Designing a minibinder for a Mesorhizobium response regulator

The starting design was a 69-residue minibinder with two helices joined by a loop, and it had no reliably predicted position on its target, a response regulator from Mesorhizobium. All structures and effects on binding here are a computer model's educated guesses, not measurements.

The target, possibly one domain of the full protein: MGVEKQTVLVLEDEVLISMDVEEALIEAGFHVAALRSCVDAAAFLADHRPDAAVLDVRLTDGDCSAIARHLVDQGVPFVVHTGMISEGQDPVFLLGARVTKPAGATAIVDRVKALLTVA

The starting binder, the chain that received the mutations: QNELERDFEERARLLRRDYQEQLRRIREHYEPEGDPEEEAERIAYVRRRYREVMERLRRRFRRRRRRAQ

1. The first design paired R11I in helix 1 with L57N in helix 2, neither of which had established contacts. The way I see it, the pair was a predicted loss for binding. The binder still found no settled position, so contacts could not explain the result. The starting design remained the parent, meaning the best design so far.

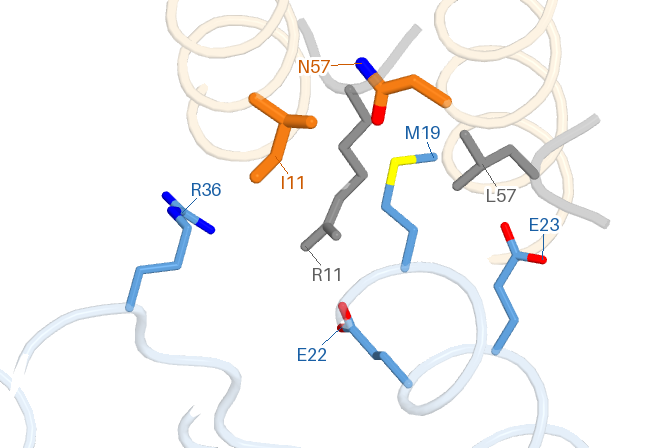
R11I and L57N near target M19, E22, E23 and R36, with old side chains gray, new ones orange and target residues blue. The close-ups each come from a single predicted structure, whose polar contacts are dashed; the discussion ignores those that don't recur across predictions.

2. Consider V53M and R60L, two helix 2 mutations at sites with no assignable partners. Relative to the parent, predicted affinity was lowered. Placement stayed uncertain, leaving no structural explanation, and both were dropped.

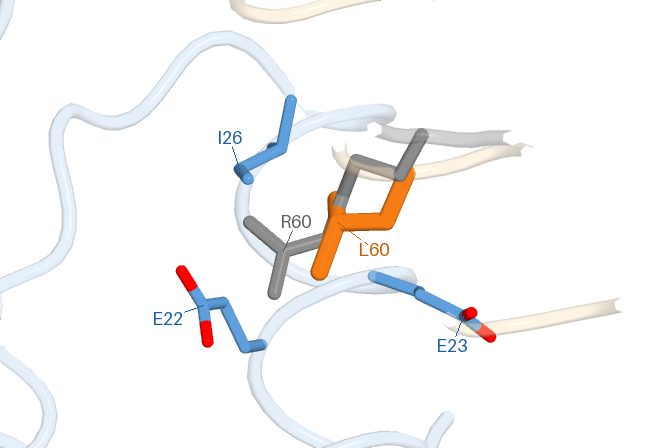
R60L near target E22, E23 and I26, with the parent laid onto the new pose.

3. Next came V53L, R56W and R60H, again in helix 2 and without known contacts. Modelled binding deteriorated. Trading two arginines for ring-bearing side chains produced no dependable pose, and the parent stayed.

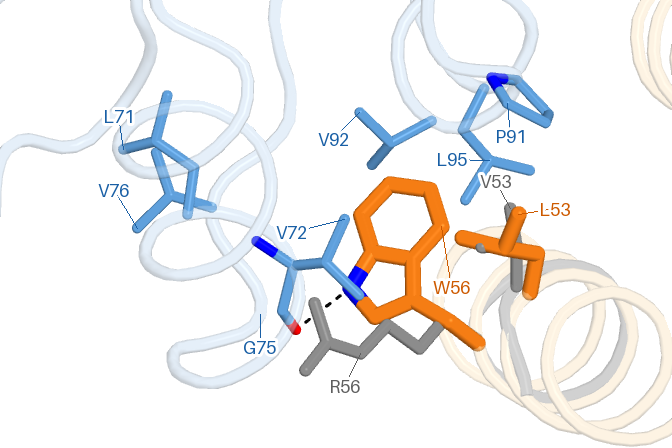
R56W and V53L near target L71, V72, V92 and L95, with the parent laid onto the new pose.

4. D18A and Y19N changed neighbours in helix 1 whose contacts were likewise undefined. Given these mutations, the binder was expected to bind far better. It now had a clear pose, with A18 against target V15 and L16, while N19 made no lasting contact. Removing a charge beside that hydrophobic patch plausibly helped, though losing the tyrosine may also have mattered. This design became the parent.

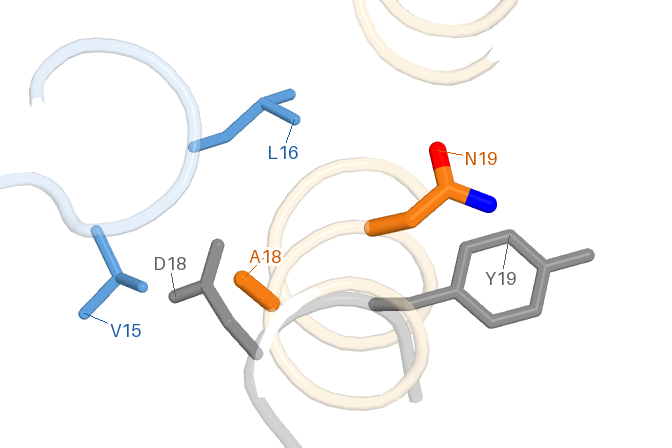
D18A and Y19N beside target V15 and L16.

5. L14K, R49K and L57F came together. L14 had rested on target V15 and M19, R49 had lain against target L16 and formed a salt bridge with D20, and L57 had grazed target E23. The model suggested much looser binding. The defined pose vanished, perhaps partly because K14 brought charge to a hydrophobic surface, and the set was discarded.

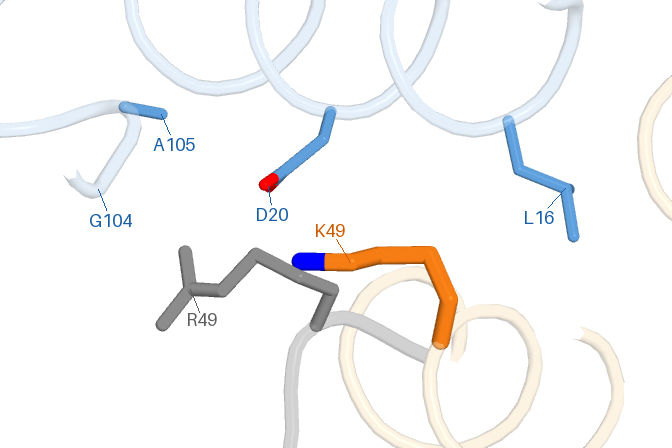
R49K near target L16, D20, G104 and A105.

6. L57E and R60K altered the leucine skimming target E23 and an arginine that bridged to E23 and leaned on target I26. As I read the prediction, this was a large loss for binding. The binder could no longer be placed reliably. Glutamate may have been repelled by target E23, and lysine offers fewer hydrogen bonds than arginine. Neither was kept.

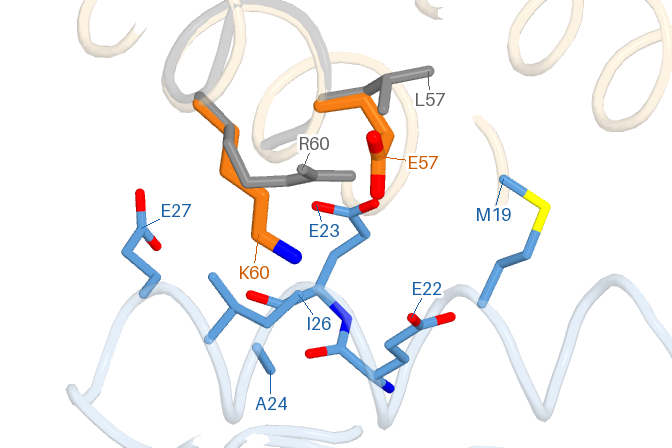
R60K and L57E laid onto the parent's pose, near target E22, E23, I26 and E27.

7. Take A18M and V46W. A18 had nestled against target V15 and L16, while V46 only just reached L16. Computed affinity fell sharply relative to the parent. No convincing pose remained, possibly because the larger side chains crowded target L16, and the parent was retained.

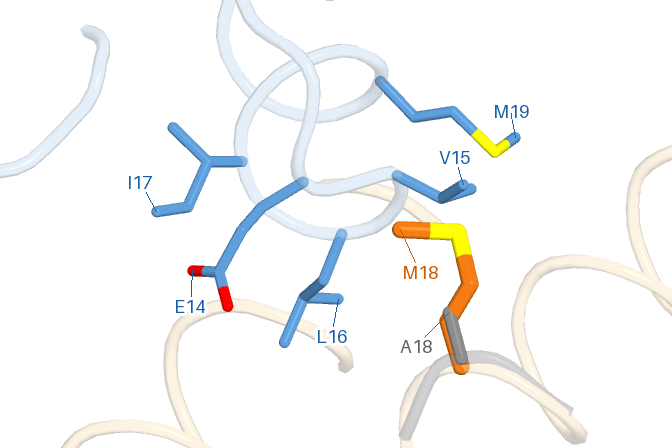
A18M laid onto the parent's pose, near target E14, V15, L16 and M19.

8. Q22H and V53F replaced a glutamine hydrogen-bonded to target E14 and a valine seated on target M19 and D20. Predicted binding deteriorated greatly. The pose became uncertain; a phenyl ring may not have fitted the valine's space, although its effect was not isolated. Both were dropped.

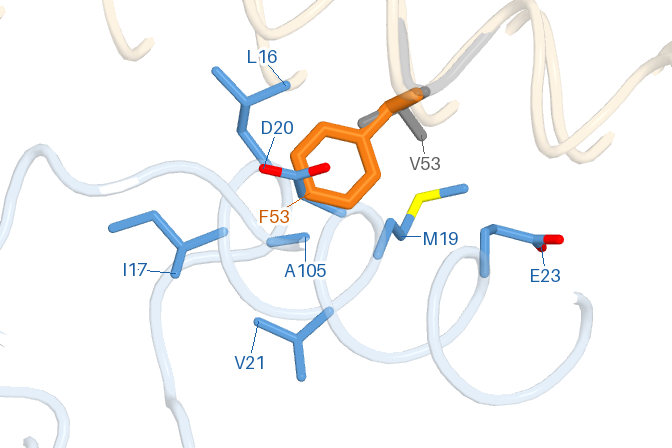
V53F laid onto the parent's pose, near target L16, M19, D20 and E23.

9. N2R, Q22A and E52R changed that same partner of target E14, plus two residues without persistent contacts. With these, the binder was expected to bind better. A22 brushed target E14 and L16, neither new arginine engaged steadily, and binder R49 gained packing against target D20. The hydrogen bond seemed dispensable, and extra positive charge may have suited this acidic surface. All three were carried forward.

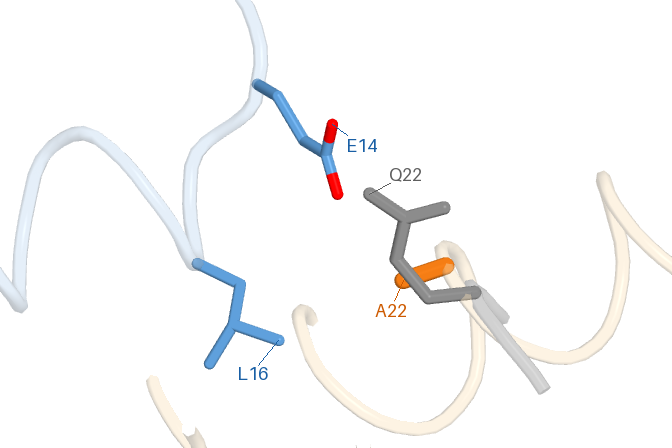
Q22A beside target E14 and L16.

10. R25K and L57I were conservative swaps: R25 had lightly touched target E14, and L57 now lay against target E23. The modelled complex suggested essentially no change in binding. I57 preserved its contact and K25 gave up only a marginal one, which probably explained the tie. The parent stayed.

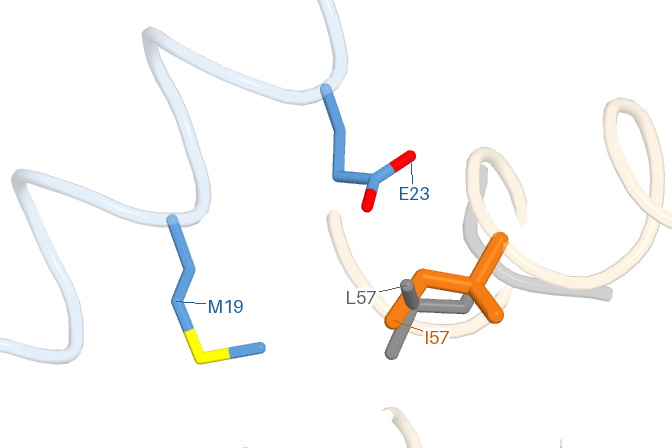
L57I beside target M19 and E23.

11. R25K returned alongside V46T, at sites that had grazed target E14 and L16, respectively. To my eye, the prediction showed a gain for binding. K25 had no regular partner and T46 still just reached target L16, so the contacts did not explain the gain. Neither mutation was tested alone, and both entered the new parent.

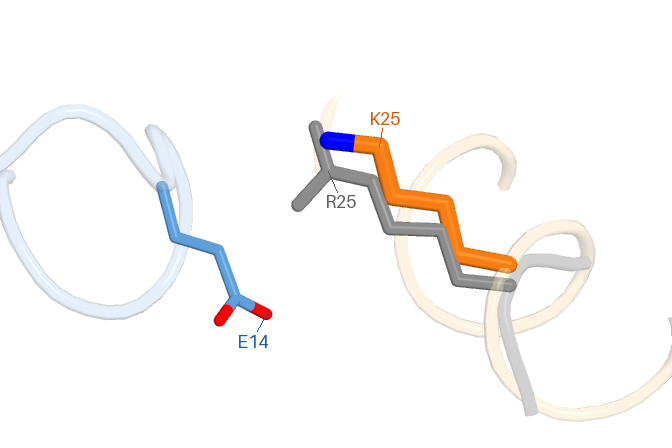
R25K beside target E14.

12. Consider L14I, A18Y and L57I. L14 had covered target V15 and M19, A18 target V15 and L16, and L57 target E23. Predicted affinity was much lower than the parent's. Y18 and I57 kept those partners, but I14 made only glancing contact, and binder R49 lost its salt bridge to target D20. The bulky tyrosine or the branched I14 may have shifted the fit. None was kept.

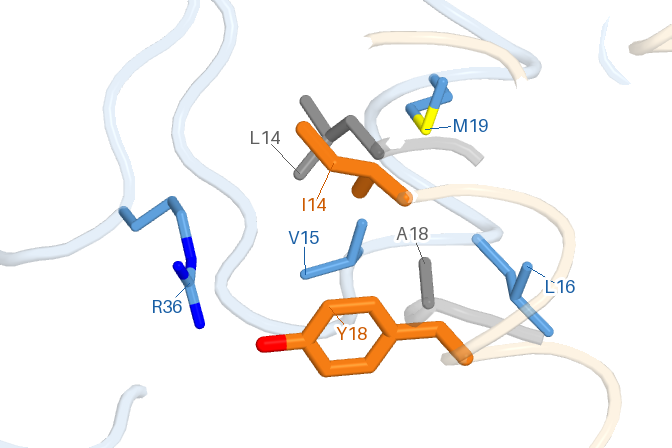
A18Y and L14I near target V15, L16, M19 and R36.

13. P32R in the loop and R42Q in helix 2 changed residues with no sustained hold on the target. Computed binding persisted about unchanged. The replacements made no stable contacts either, suggesting that both sites lay outside the working interface. The parent stood.

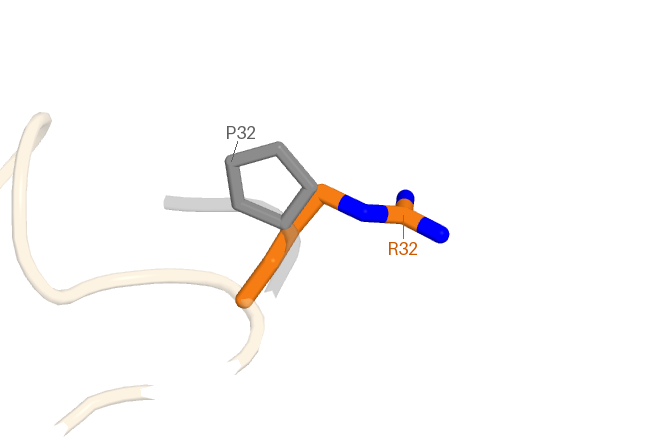
P32R, with no target residue close enough to draw.

14. R56T, L57I and R59L clustered in helix 2. R56 had lain across target E23 and A24, both arginines had bridged to target E27, and L57 had met target E23. Given this set, the binder was predicted to bind worse. T56 merely rested against target E27, L59 disengaged, and I57 kept its contact. Binder V53 shifted from target M19 to E23, and binder R60 picked up a bridge to target E27, apparently too little compensation. The set was dropped.

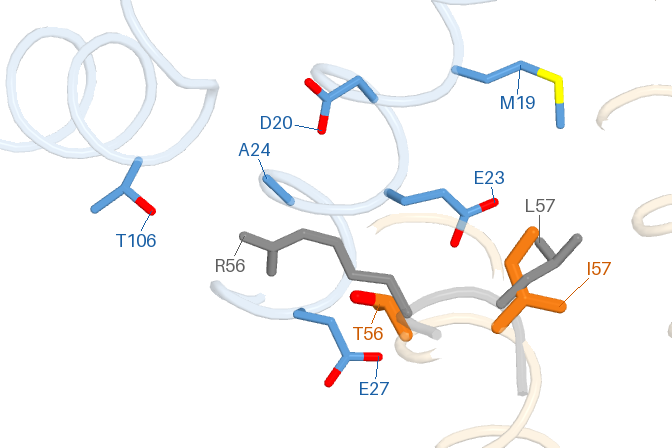
R56T and L57I near target M19, E23, A24 and E27.

15. R49F, V53H and R60H put rings at interface positions. R49 had engaged target L16 and D20, V53 target M19 and D20, and R60 target E23 and I26. Modelling suggested far looser binding. No trustworthy pose survived, plausibly because phenylalanine and mostly neutral histidine could not replace the arginines' salt bridges, while H53 added bulk. The parent remained.

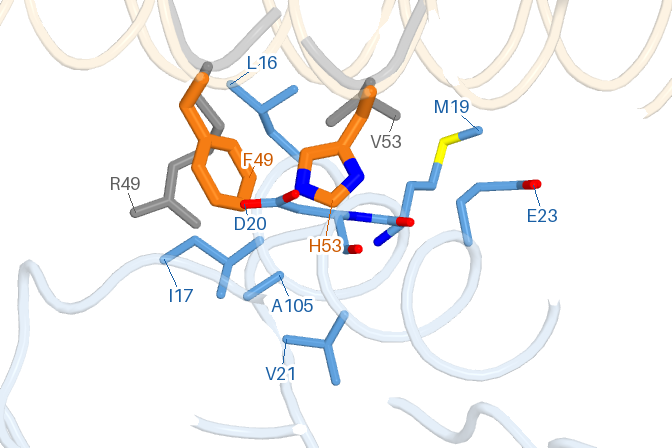
R49F and V53H laid onto the parent's pose, near target L16, M19, D20 and E23.

16. R11N, R49H and R59H each replaced a salt-bridging arginine: R11 had paired with target E22 and E23, R49 with target D20, and R59 with target E27. The way I see it, this was a heavy predicted loss for binding. The binder lost its clear placement, probably for want of complementary charge, and the mutations were discarded.

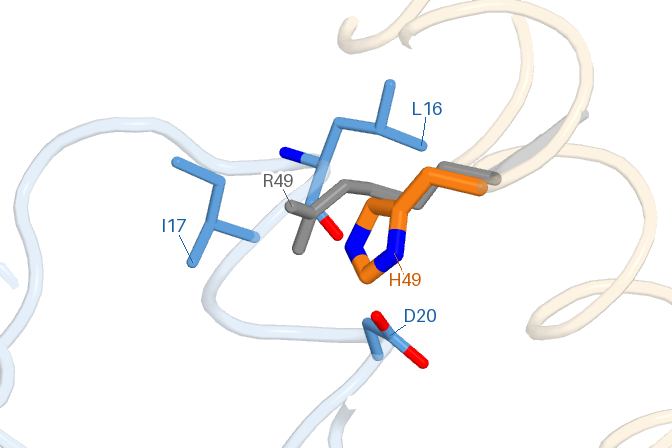
R49H laid onto the parent's pose, near target L16, I17 and D20.

The best overall was design 11, carrying N2R, D18A, Y19N, Q22A, R25K, V46T and E52R. It had a confidently modelled interface and was predicted to bind far better than the start.

Its sequence: QRELERDFEERARLLRRANQEALRKIREHYEPEGDPEEEAERIAYTRRRYRRVMERLRRRFRRRRRRAQ

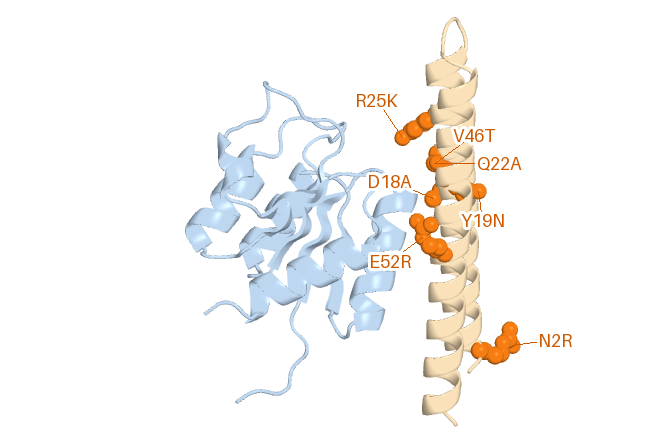
The final complex, with the target pale blue, the binder pale orange and side chains that differ from the start as orange spheres.

For this target, the predictions favored covering a hydrophobic patch with modestly sized nonpolar side chains. Binder L14, L15, A18 and V53 together covered target V15, L16 and M19. Binder L57 rested against target E23, while binder Y45 lay on target P102 and hydrogen-bonded to its backbone. L15 and Y45 were never varied, so their roles came from the structure alone.

The predictions also favored arginines facing the neighbouring acids: binder R49 for target D20, binder R11 for target E22 and E23, binder R60 for target E23, and binder R56, R59 and R63 for target E27. Arginine suits such a surface because its long side chain can pack while its tip pairs with a carboxylate.

Because mutations came in groups, rules for single positions remain inferences. The predictions disfavored designs that replaced the interface arginines, put charge at binder positions 14 or 18, placed an acid at 57, or added bulk at 18 or 53. They favored a compact hydrophobic contact with positive charge around it.